The surface covered by the binder was a beta strand, with its flanking helices and loops, on the MTTase N-terminal domain of tRNA-2-methylthio-N(6)-dimethylallyladenosine synthase from Gluconacetobacter diazotrophicus. All structures and binding outcomes described here came from computation, and none from experiment.

Target sequence: RGLHVITWGCQMNVYDSARMTDVLRPLGYHPVDTPDTADMVILNTCHIRDRAAEKVFSELGRLRLVKEARATEGQQTVLAVAGCVAQAEGKEILARAPFVDIVLGPQTYHRLPEMVARAAR

Starting 85-residue minibinder: GEEEIAEEIEEILRDEELFKEFIDFMFDYAMEKYGAVFGFNRFRYEALKSGNALEVLREYDPEFVERLRELLREFREELRRKRSQ

Computed backbone of the complex, before any changes:
């Protein structure tokens, strides 16, 4: 299974992305360089104000197209948003981007394997 | 019993405005308690298509189903408070 993590922002997000990758490895996920071949994509970001918020939703729109394209090939893509943006703006993310499967707050990576397994069904 | 809970959750899933209120309520609960939230739109689609929302929910999150009766009570109290303001 492929995992693609898009990391925006600070050093803490880089650490968190590495942690998420580590906790998903036992489920058979390995890093891939593109969302196009990923069975799971995580957008890990912290800043959501003004232009930064628009960039998040623009990227989610691109990821929706990837998810839809893979679906026409019979392939499932789990899409998650993580980082402090998930806690601060998660309601708006779920309302505007209903194709997002998981919103994961900071430092709760132990929940990720269980949530991914349920979402991938 | 479970039949009444199943009807209640299905009512919420069918009504667009009620579903939006439920998602707002569930986000606060799940983020505070678990630090993570499922995007309920896939669940909503599958539950309405199957006609058995409780069984679909049980497959996604059995711990959530165990608490669903209490959560629905709390949700209705929250709606009542909002509408009386």
């Amino acid at each position: 299974r492929g995992l693609h993590v898009i990391t925006w922002g600070c050093q803490m997000n880089v650490y968190d992305s590495a942690r998420m990758t580590d906790v998903l490895r036992p489920l058979g996920y390995h890093p891939v360089d593109t969302p196009d071949t990923a069975d799971m994509v995580i957008l890990n970001t912290c800043h959501i104000r003004d232009r930064a918020a628009e960039k998040v939703f623009s990227e989610l729109g691109r990821l929706r197209l990837v998810k839809e394209a893979r679906a026409t090939e019979g392939q499932q893509t789990v899409l998650a948003v993580a980082g402090c943006v998930a806690q601060a703006e998660g309601k708006e993310i779920l309302a505007r981007a209903p194709f997002v499967d998981i919103v994961l707050g900071p430092q709760t990576y132990h929940r990720l394997p269980e949530m991914v397994a349920r979402a991938a069904r | 019993g479970e039949e009444e809970i199943a009807e209640e959750i299905e009512e919420i899933l069918r009504d667009e405005e009620l579903f939006k209120e439920f998602i707002d309520f569930m986000f606060d609960y799940a983020m505070e308690k678990y630090g993570a939230v499922f995007g309920f739109n896939r669940f909503r689609y599958e539950a309405l298509k199957s006609g058995n929302a409780l069984e679909v929910l049980r497959e996604y999150d059995p711990e959530f189903v165990e608490r669903l009766r209490e959560l629905l009570r709390e949700f209705r109290e929250e709606l009542r408070r909002k509408r009386s303001q």

The binder's Gly35, Val37 and Gly39 made backbone hydrogen bonds with the target's Gly105, Val103 and Asp101. On one side of this strand pairing, binder Phe27 lay against target Gly90, Lys91 and Leu94. On the other, binder Phe38 met target Ile102, Met115 and Arg118. Each candidate was built from the running best and compared with it.

F27Y+A36F+V37D ranked about level with the start and was not kept. The pose shifted: binder Phe36 faced target Leu94 and Asp101 through Val103, while binder Asp37 left the strand for target Met115, Arg118 and Ala119. Binder Tyr27 added a hydrogen bond to the target's Ala86 backbone. These gains may have offset the lost strand pairing.

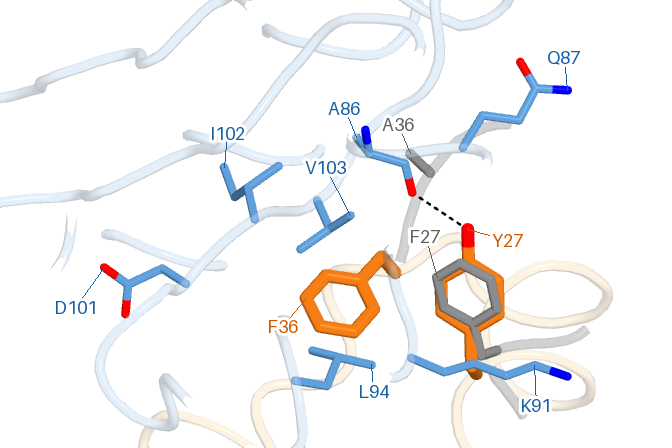
F27Y and A36F near target Ala86, Leu94 and Val103, with old side chains gray, new ones orange and target residues blue. These views use one predicted model apiece and draw its polar contacts as dashes; the discussion ignores those that don't recur across predictions.

M31N+F38L ranked far worse. The binder's Met31 had rested on target Gln87, and its Phe38 had spanned strand and helix; afterward, no reliable pose emerged. Shrinking both side chains plausibly removed too much nonpolar packing.

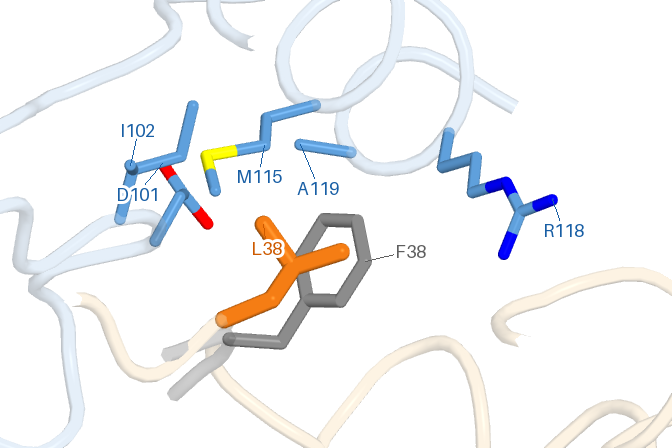
F38L with target Ile102, Met115 and Arg118.

For G35W+R42W, the predicted effect was strongly negative. Binder Gly35 had hydrogen-bonded to target Gly105 and Thr108, and binder Arg42 to the backbone of target Ala119 and Arg121. The binder's placement became uncertain, perhaps because tryptophan offers neither glycine's backbone freedom nor arginine's flexible hydrogen bonding.

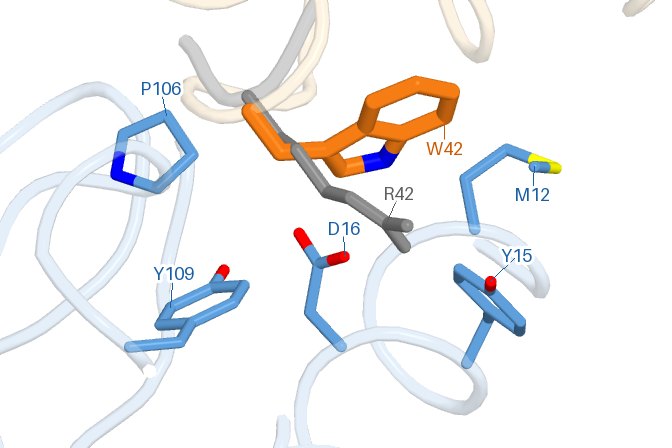
R42W, with the old binder overlaid on the new pose, near target Met12, Tyr15 and Tyr109.

Y34R+V37S ranked higher and became the running best. Binder Arg34 lay against target Arg111, as the tyrosine had. Binder Ser37 gave up valine's contact with target Leu94 but kept the backbone bond to Val103. Elsewhere, the binder's Asp24, Phe27 and Pro62 gained packing against target Lys91, Val103 and Arg118, respectively. A closer overall fit may explain the gain, though neither substitution was tested alone.

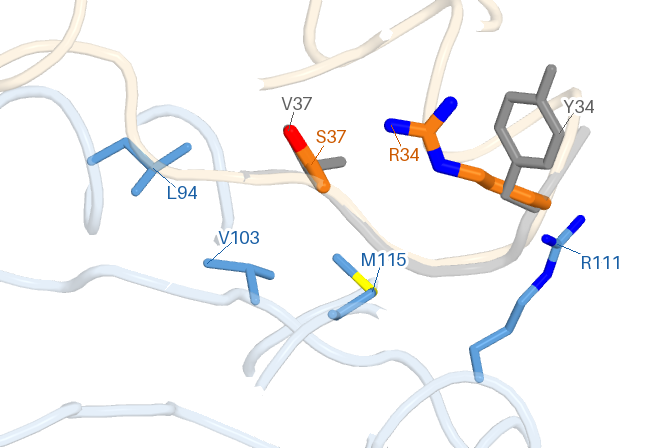
V37S and Y34R with target Leu94, Val103, Arg111 and Met115.

Y29W+N52D was superior by the score and was carried forward. Neither position touched the target consistently before or after, and binder Gly35 lost its hydrogen bond to target Thr108. The contacts did not explain the improvement.

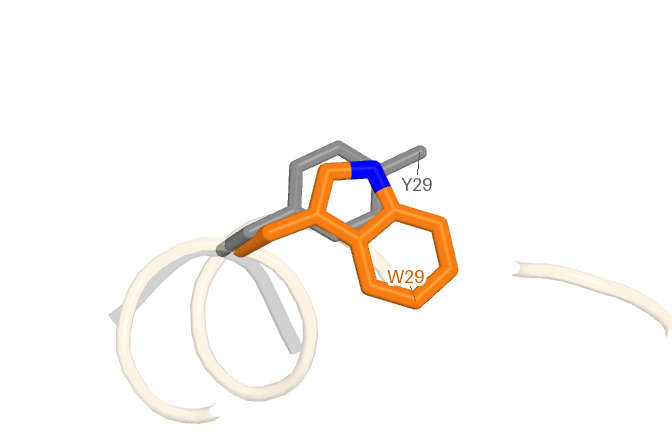
Y29W, with no target residue close enough to draw.

G39Y+P62D was predicted to destabilize the complex greatly. Binder Gly39 had paired with target Asp101, and binder Pro62 had leaned on target Arg118, but this candidate could not be placed with confidence. A bulky ring may have distorted the loop after the binder's strand, or aspartate may have been a poor replacement for proline's compact nonpolar surface.

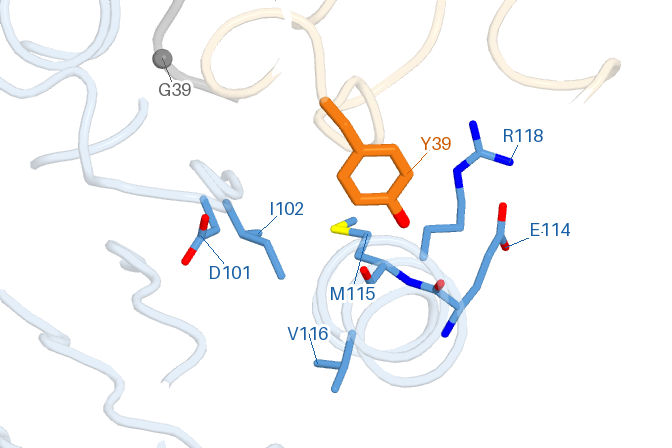
G39Y, with the old binder overlaid on the new pose, near target Asp101, Ile102 and Met115.

I9L+V65A+E66R ranked better and took over as the running best. These positions, in the binder's first and fifth helices, had no lasting target contact in either form. Any benefit was presumably indirect, perhaps because leucine and alanine suit helices better than beta-branched isoleucine and valine.

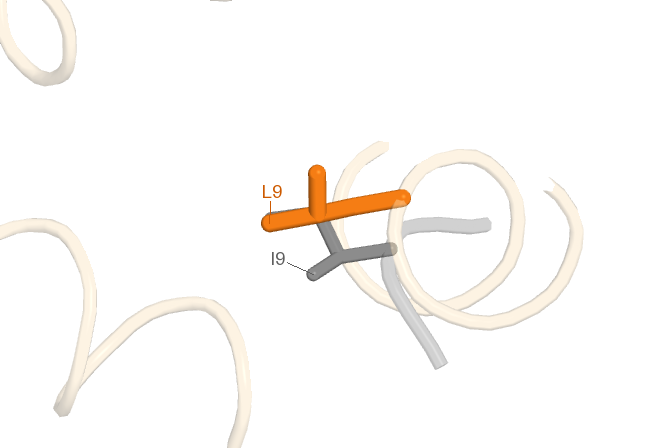
I9L, with no target residue within drawing range.

The predicted effect of R34A+F38V was negative. Binder Ala34 only grazed target Thr108 and Arg111, and binder Val38 kept target Arg118 but lost Met115. Binder Glu63 also lost a salt bridge to target Arg111. Binder Glu46 gained one with target Arg121, but binder Arg42 came near that like charge and lost its bond to target Ala119. The shorter side chains probably covered this helix less well.

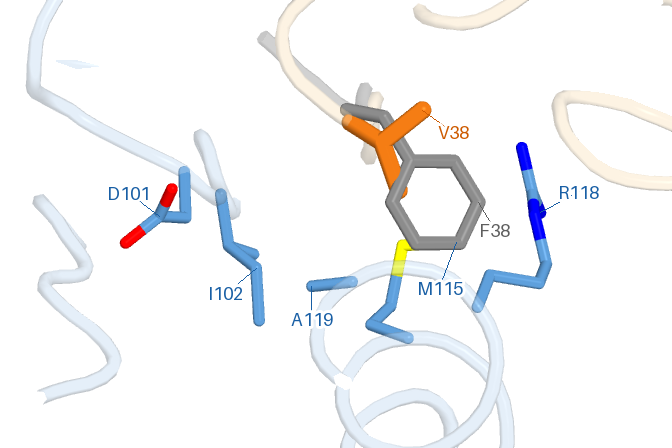
F38V with target Ile102, Met115 and Arg118.

E59Y+E63W ranked lower. The binder's glutamates had formed salt bridges with target Arg121 and Arg111, respectively. Its Tyr59 now lay against Arg121 and made backbone hydrogen bonds to that residue and target Arg118, while its Trp63 scarcely reached Arg111. Aromatic surface apparently could not replace charge pairing along this arginine-rich edge.

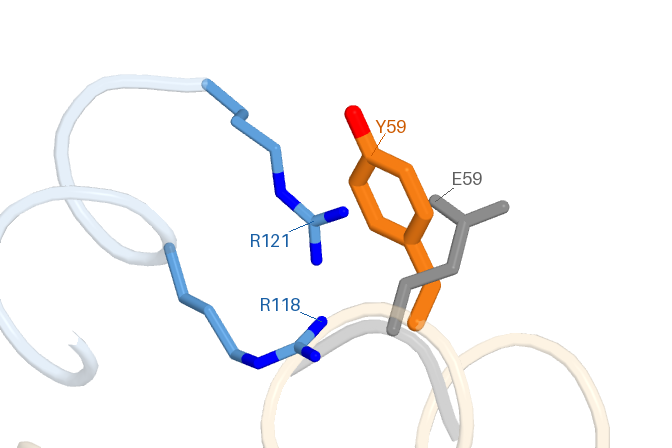
E59Y with target Arg118 and Arg121.

M31Y+R42Y was far inferior by the score. Binder Met31 had contacted target Gln87, and binder Arg42 had bonded to the backbone at the target's C-terminal end. With tyrosines there, no dependable binding mode was found. Rigid rings may fit poorly where flexible chains had served, although either substitution could have been responsible.

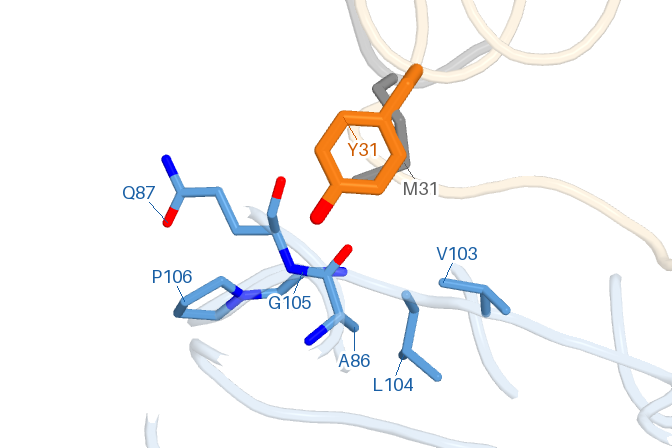
M31Y with target Ala86, Gln87 and Val103 through Pro106.

D24E+R34Y+R42E ranked much lower. Binder Glu24 and Tyr34 preserved the packing against target Lys91 and Arg111, but binder Glu42 lost the bonds to the target's Ala119 and Arg121 backbone. The binder's Pro62 contact and Glu63 salt bridge also disappeared. R42E seemed the likeliest cause, since a carboxylate cannot donate hydrogen bonds to backbone carbonyls, but it was not isolated.

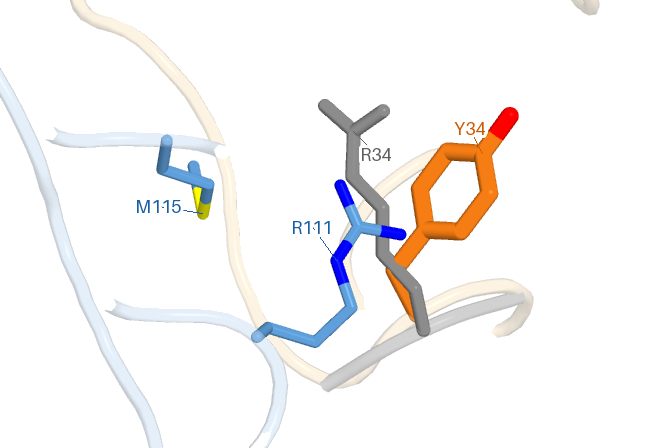
R34Y with target Arg111 and Met115.

N41Y+P62Y had a large negative predicted effect. Binder Asn41 had sat against target Pro98, and binder Pro62 against target Arg118. The new pose was too uncertain to read, and one or both sites may have lacked room for tyrosine.

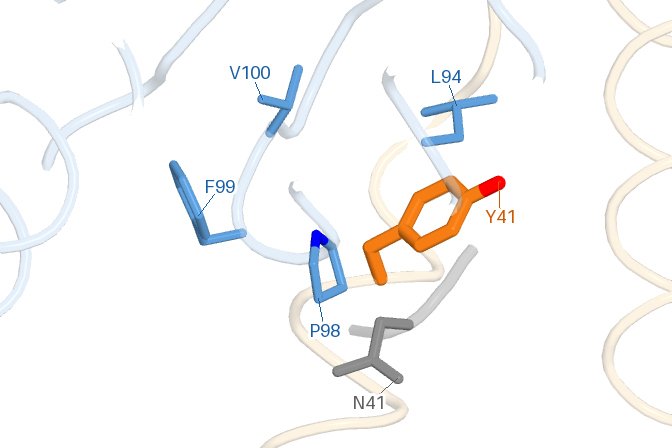
N41Y with target Leu94, Pro98, Phe99 and Val100.

E7R+F40Y was predicted to stabilize the complex, and both substitutions were kept. Binder position 7 made no steady target contact either way, and binder Tyr40 lost the contact that phenylalanine had made with target Leu94. The interface offered no clear reason for the gain.

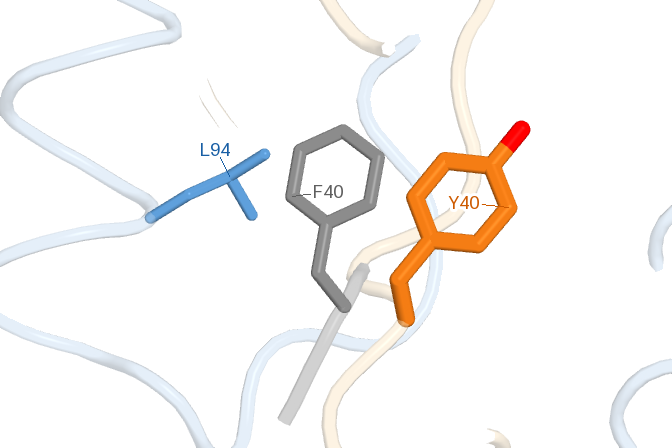
F40Y with target Leu94.

E8R+S84A left the ranking essentially unchanged and was not adopted. Neither site engaged the target before or after. The binder's Met31 gained contact with target Ala86 and its Glu46 bridged to target Arg121, while its Gly35 lost a bond to target Thr108.

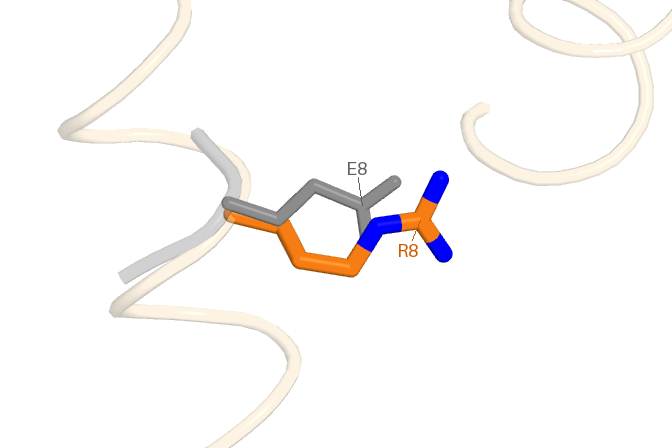
E8R, with no target residue near enough to show.

The overall best design combined E7R+I9L+Y29W+Y34R+V37S+F40Y+N52D+V65A+E66R. It ranked far better than the start, and its interface was predicted with confidence.

Final sequence: GEEEIARELEEILRDEELFKEFIDFMFDWAMEKRGASFGYNRFRYEALKSGDALEVLREYDPEFARRLRELLREFREELRRKRSQ

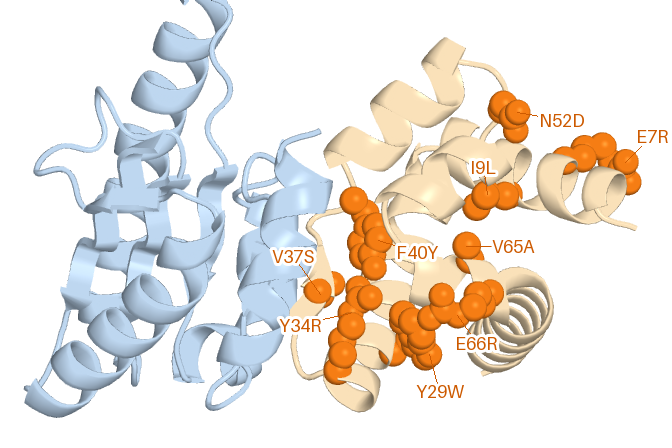
The whole final complex, with the target pale blue, the binder pale orange and side chains that differ from the start as orange spheres.

Against this target, the predictions favored a binder strand paired with target Asp101, Val103 and Gly105, with glycines at binder positions 35 and 39 and small residues at 36 and 37. Around it, they favored binder Phe27 against target Leu94, flexible Met31 against target Gln87, and a large aromatic at 38 against target Met115 and Arg118. At the rim, the best design paired binder Asp28, Glu59 and Glu63 with target Lys91, Arg121 and Arg111. It also kept a long side chain at binder position 34 and a hydrogen-bond-donating arginine at 42.

The binder changes to avoid, each seen only alongside other substitutions, were bulky rings at 31, 35, 39 or 41, smaller residues at 38, replacement of Arg42 or Pro62, and loss of the glutamates facing the target's arginines.